# Nanobody design against a Nocardioidaceae anti-anti-sigma factor

Target sequence: MRTPAHVLLHDEAVVTLTEADVAEGTAELRWQLRDLVLSGVRRIVVDVAAIDRLPSTTLAALLSAHRACRARGGGVRIRNPNRATLDLLRHTGLHRVFAVEPAPAATDR

Starting nanobody, numbered sequentially along the chain: QVQLVESGGGLVQPGRSLRLSCAASGYGLEFMTNAWYRQAPGKQRELVASITNSGTTNYADSVKGRFTISRDNGKNTVYLQMNSLKPEDTAVYYCNVGEGRYWGQGTQVTVSS

The two are predicted to dock like this:
């Protein structure tokens, strides 16, 4: 079971998912997310740039982490979703739960 | 990439109303927090109103009860209805999406007799 890579910045963590991370089920992801929340993280950004199709079991894990972060005034955000992921979020209503964090402009700023 | 186009600014007398619009392309506004900021000459840019992806709104104290933020997802447009305008509301108003990530060019609102 693989644990996704992450970076901590104050009370925020960035978790980067790979296809391998989501292919083996969600047990390690759920433990990592829980551990981040218990360590004091309030906002978790999940980078899905490498994911072609986000599995429903992964979404369920993210929702559980989101609810845990909400207890501390934060939440889970989705970074770099492709069109299929955006459509999935809209069709499930989860776009009202997970905010999308847009990528910075490549040539501006 | 998100492009934002503001419209609806202008010169109006105190007590009148204006409605600002910010039309977005490239990304659905419903996925992100949308906000209106304003900047008067010589002052820092300040948050006026915001609406989250979940629909929760927030307002600066100076505009509560007078301004209303709303979003039309079908038109991918966020609005600021500004009622009971005061000279103190004179500023360039900016549409912001993604918590500082994308900005419009701004639209001037001038409240003067």

All structures and effects on binding described here were computed from predicted models of the interface, and none was measured.

## CDR3 near target P102

The first trial made the replacement G98M in the binder's CDR3, where the glycine only grazed target P102. It was predicted to be deleterious. The variant could not be placed on the target with confidence, perhaps because this position needed the small size or backbone freedom of glycine.

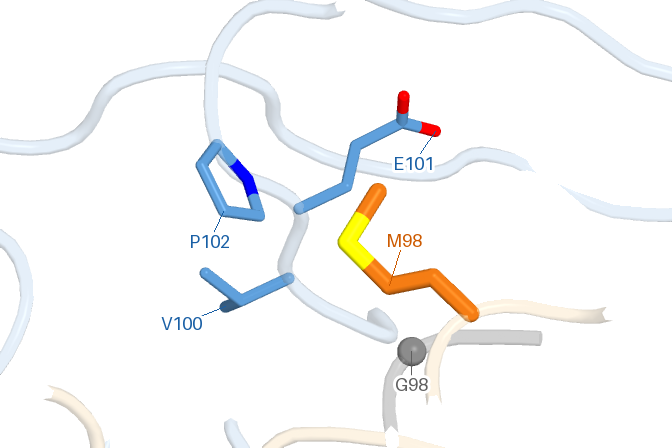
G98M with target V100, E101 and P102; in the close-ups, the old side chain is gray, the new one orange and target residues blue. Only one of the repeated predictions is pictured each time, with dashes for its possible hydrogen bonds; the description keeps to bonds found in a majority of the models.

G98D put a shorter, acidic side chain on the same glycine beside target P102. This also ranked worse than the starting design, and its binding pose was uncertain. A similar result from hydrophobic and charged residues suggested that the difficulty lay in adding a side chain at all.

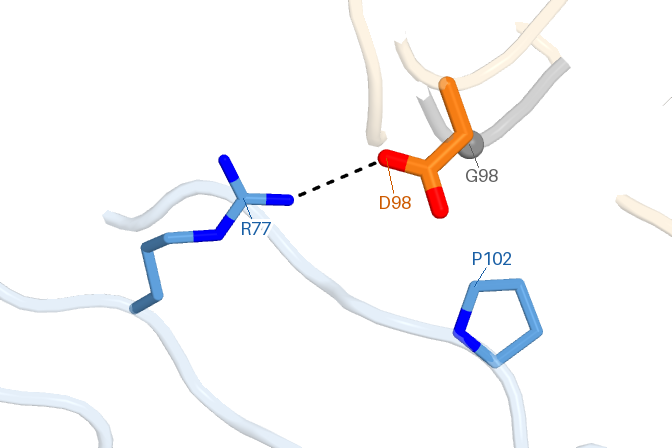
G98D with target R77 and P102.

## CDR1 and CDR3 across the target surface

In CDR1, F31I replaced a phenylalanine that lay against target L86, R90, H95 and V100 and formed a backbone-to-backbone hydrogen bond with V100. The replacement was predicted to weaken binding greatly. No reliable pose emerged. Isoleucine is hydrophobic too, but its branched shape probably could not stand in for a flat ring.

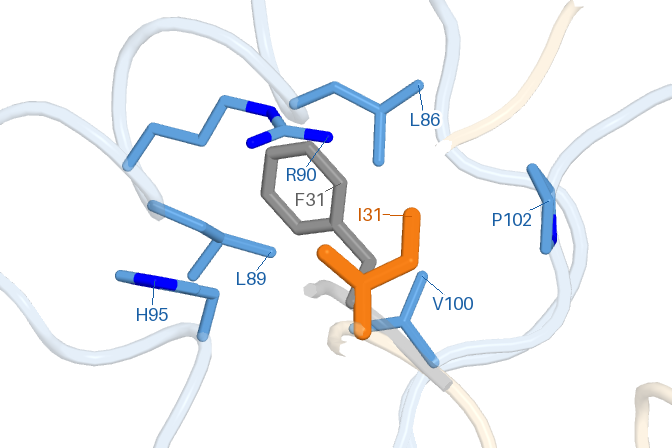
F31I with target L86, L89, R90, H95, V100 and P102.

F31Y added only a hydroxyl to the ring that sat among target L86, R90, H95 and V100. It ranked far worse. The model again failed to settle on a pose, which suggested a snug site with no room or hydrogen-bond partner for the extra polar group.

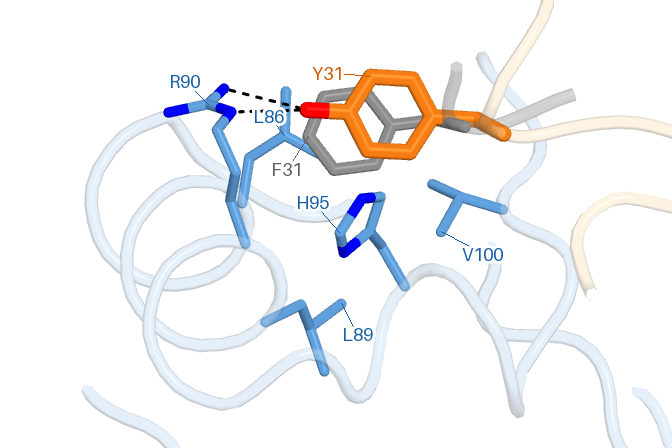
F31Y with target L86, L89, R90, H95 and V100.

R101S shortened a CDR3 arginine that rested along target P102, A103 and P104. The predicted effect was neutral, and the starting design remained the best design so far. Serine merely brushed target P102 and A105, while binder Y27 picked up contact with P102, possibly offsetting the loss.

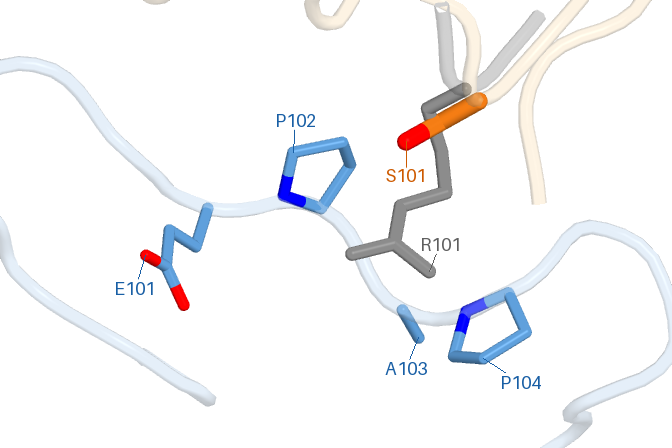
R101S with target E101, P102, A103 and P104.

F31L exchanged the binder's ring against target L86, R90, H95 and V100 for another aliphatic side chain. It was expected to hurt considerably. With leucine also giving no dependable pose, the site appeared to require the shape of phenylalanine as well as its hydrophobicity.

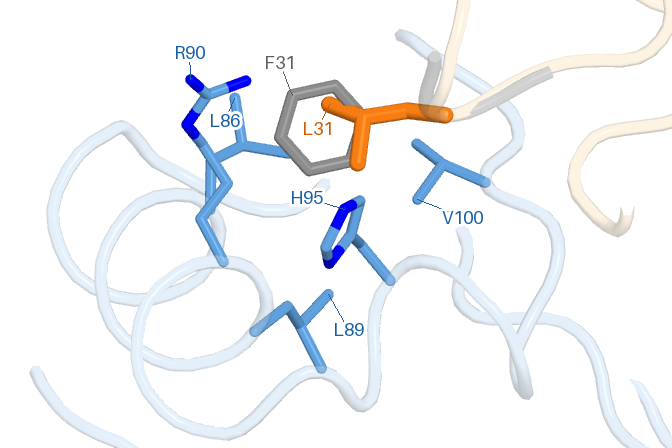
F31L with target L86, L89, R90, H95 and V100.

Nearby in CDR1, Y27L replaced a tyrosine in contact with target L86 and V100. It was predicted to be strongly beneficial and became the best design so far. Leucine made no consistent target contact, but binder E30 gained a hydrogen bond to target H95. The benefit may therefore have been indirect, with removal of the bulky tyrosine letting the loop seat better.

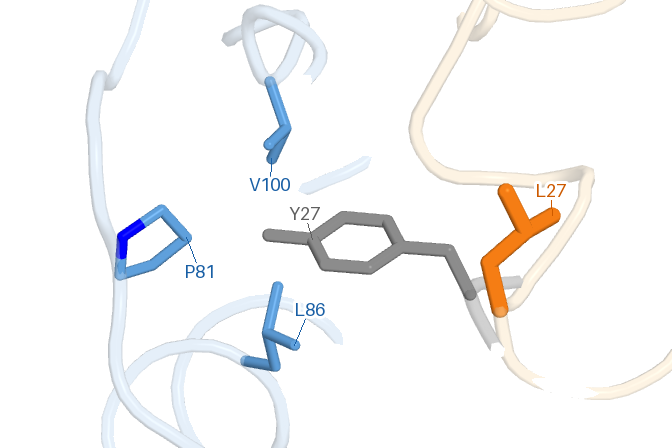
Y27L with target P81, L86 and V100.

## CDR2 beside target R96

On the Y27L design, S54T added a methyl group to a CDR2 serine that had only marginal contact with target R96. The variant ranked far worse. Its placement on the target was uncertain, and so light an original contact did not explain the size of the effect. Threonine's branching may have disturbed the CDR2 turn.

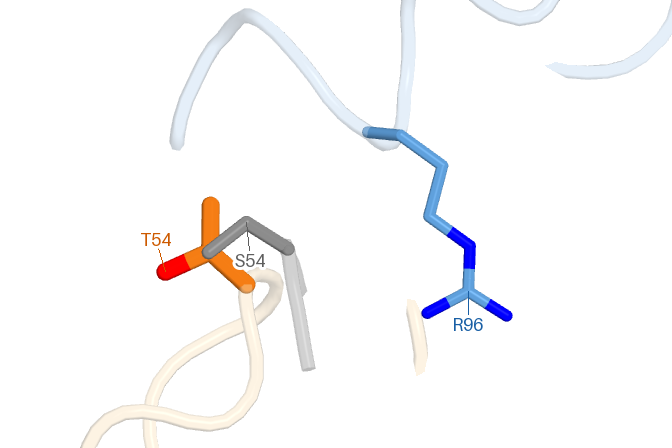
S54T with target R96.

## CDR3 along the target's C-terminal segment

R101S was tried again, now with L27 present. Here the binder's arginine ran along target P102 through A105 and hydrogen-bonded to the backbone of A103 and P104. This time the replacement was predicted to be deleterious. Serine touched only target P102, and the hydrogen bond from binder E30 to target H95 disappeared. The arginine was more engaged in this design than at the start, which probably made it costlier to remove.

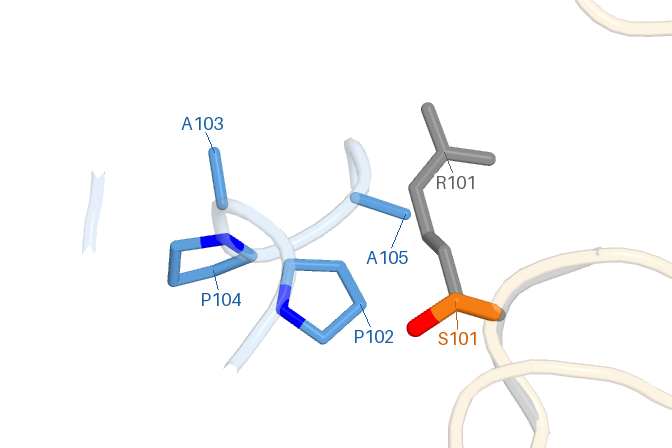
R101S with target P102, A103, P104 and A105.

E99Y replaced a CDR3 glutamate that formed a salt bridge with target R77. A large weakening of binding was predicted. Tyrosine lay against R77 but could not pair with its charge, and binder R101 lost both its packing and its hydrogen bond with target P104. The cost probably combined the missing charge pair with a disturbance of the neighboring loop residues.

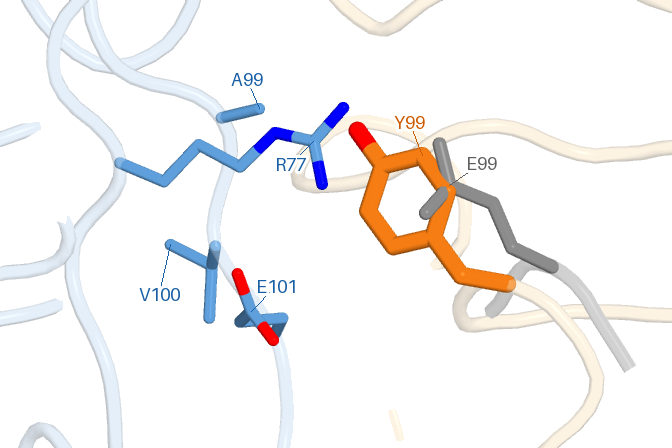
E99Y with target R77, A99, V100 and E101.

At the end of CDR3, Y102V replaced a tyrosine that lightly touched target P102 and A103. It was expected to help, and Y27L+Y102V became the best design so far. The binder shifted its pose, bringing the new valine and framework V2 against target P102, and L27 against target L86 and V100. Binder E30 gave up its hydrogen bond to target H95, M32 its contact with target V100, and E99 its salt bridge with target R77. The smaller side chain apparently allowed hydrophobic packing that outweighed these losses.

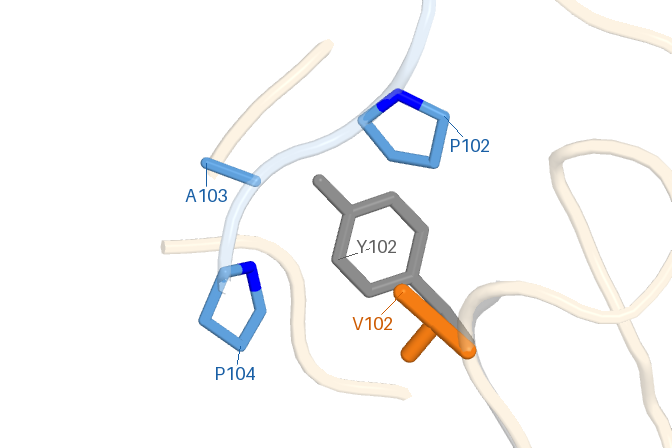
Y102V with target P102, A103 and P104, the old binder superimposed on the new pose.

## CDR2 against the target backbone

Starting from Y27L+Y102V, N53L replaced a CDR2 asparagine that hydrogen-bonded to the backbone of target H95 and contacted target A99. It ranked worse. Leucine touched target R96 and A99, but its side chain could not form the hydrogen bond, and binder L27 lost contact with target P102. The polar link was likely worth more than the added nonpolar surface.

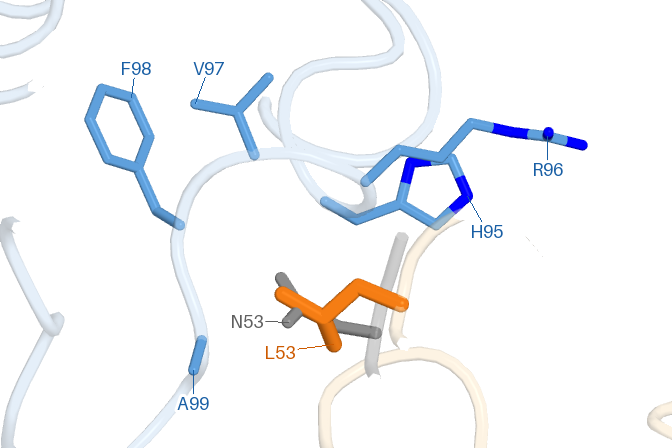
N53L with target H95, R96, V97, F98 and A99.

## CDR3 near target R77 and P102

G100V added a side chain to a CDR3 glycine with no consistent target contact. The replacement was predicted to be strongly deleterious. Valine made no consistent contact either, and binder E99 even regained its salt bridge with target R77, so the contacts did not account for the result. The loop may have needed a backbone conformation that valine disfavors.

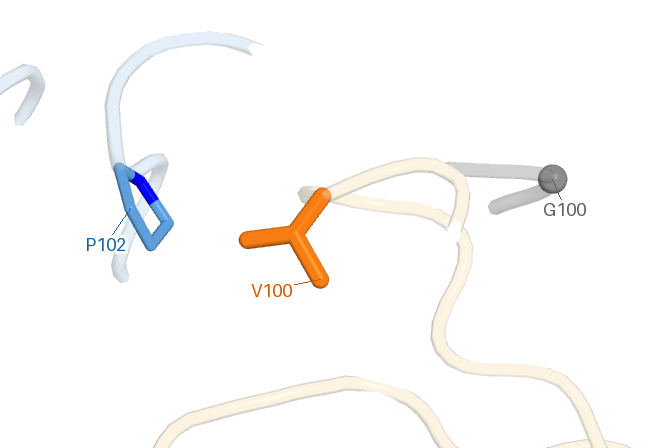
G100V with target P102, the old binder superimposed on the new pose.

R101I replaced the binder's arginine in its shifted setting, where it lay against target E101 and P102 and formed a salt bridge with E101, although close to the like charges of target R77 and R79. The variant ranked far worse. No trustworthy pose was found. Any relief from charge repulsion was apparently too small to make up for the arginine's reach and salt bridge.

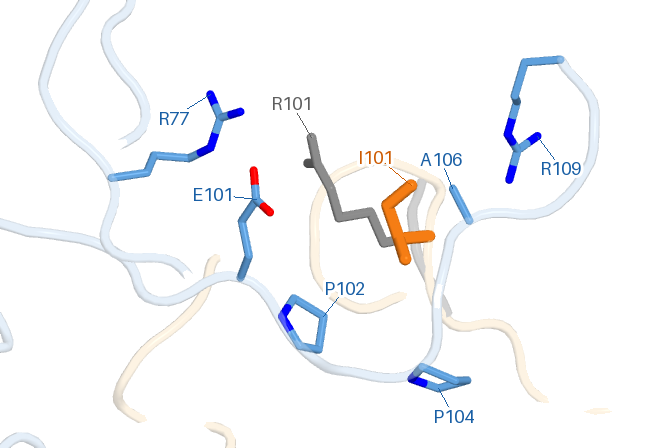
R101I with target R77, E101, P102, P104, A106 and R109, the variant superimposed on the earlier design's pose.

## CDR1 and CDR3 around target V100 and P102

F31G removed the binder side chain that still sat against target L86, R90, H95 and V100, with its backbone hydrogen-bonded to V100. It was expected to hurt badly. The pose became uncertain, as with every other replacement here. Glycine could in principle keep the backbone bond, so the ring was probably what held this part of CDR1 in place.

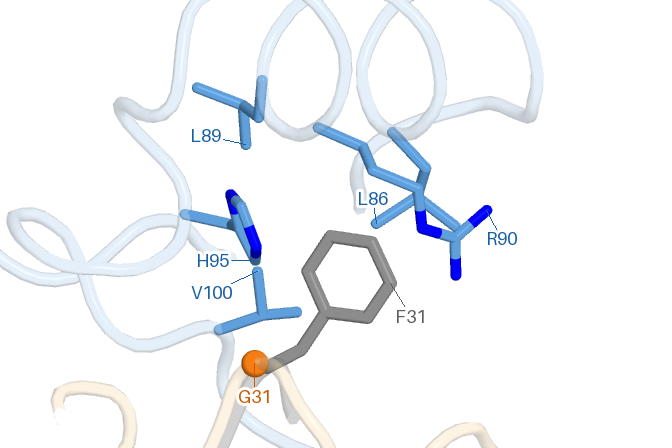
F31G with target L86, L89, R90, H95 and V100, the variant superimposed on the earlier design's pose.

G98Y placed an aromatic residue at the CDR3 glycine that skimmed target P102. Binding was predicted to be much weaker. The pose moved and tyrosine only brushed target R77, while binder V2 lost contact with target P102, and binder L27 with target L86 and V100. Like methionine and aspartate, tyrosine seemed to disrupt an arrangement that depended on glycine.

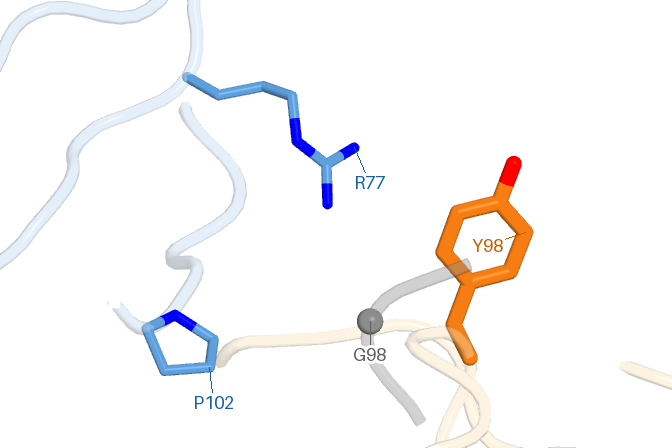
G98Y with target R77 and P102.

## The complex as a whole

The best design overall was Y27L+Y102V, which ranked far better than the starting nanobody and had a confidently predicted interface.

Final sequence: QVQLVESGGGLVQPGRSLRLSCAASGLGLEFMTNAWYRQAPGKQRELVASITNSGTTNYADSVKGRFTISRDNGKNTVYLQMNSLKPEDTAVYYCNVGEGRVWGQGTQVTVSS

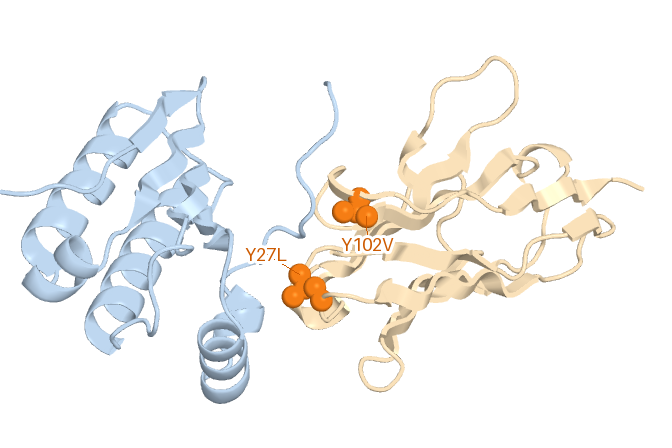
The whole final complex, with the target in pale blue, the binder in pale orange and the side chains that differ from the start as orange spheres.

## What the target wants from a binder

The predictions favored phenylalanine at binder position 31, set against target helix residues L86, R90 and H95 and loop residue V100, with a backbone hydrogen bond to V100. Aliphatic residues, tyrosine and glycine all ranked far worse there. Beside it, binder E30 formed a salt bridge with target R90, though this position was never varied. In CDR2, asparagine at 53, bonded to the backbone of target H95, was preferred to leucine, and serine at 54 to threonine.

Target P102 formed a second center of contact, surrounded by binder V2, L27, M32, V97, R101 and V102, with the V2 backbone also hydrogen-bonded to target A103. At binder positions 27 and 102, the models preferred smaller aliphatic side chains to tyrosine. They favored arginine at 101 once L27 was present, and in the final pose it paired with target E101. Glutamate at binder position 99 ranked well above tyrosine, but that comparison was made before its salt bridge to target R77 was lost.

The predictions argued against changing binder F31, trading the polar side chains at 53, 99 and 101 for hydrophobic ones, or adding side chains at binder G98 and G100, even though those glycines made little or no contact with the target.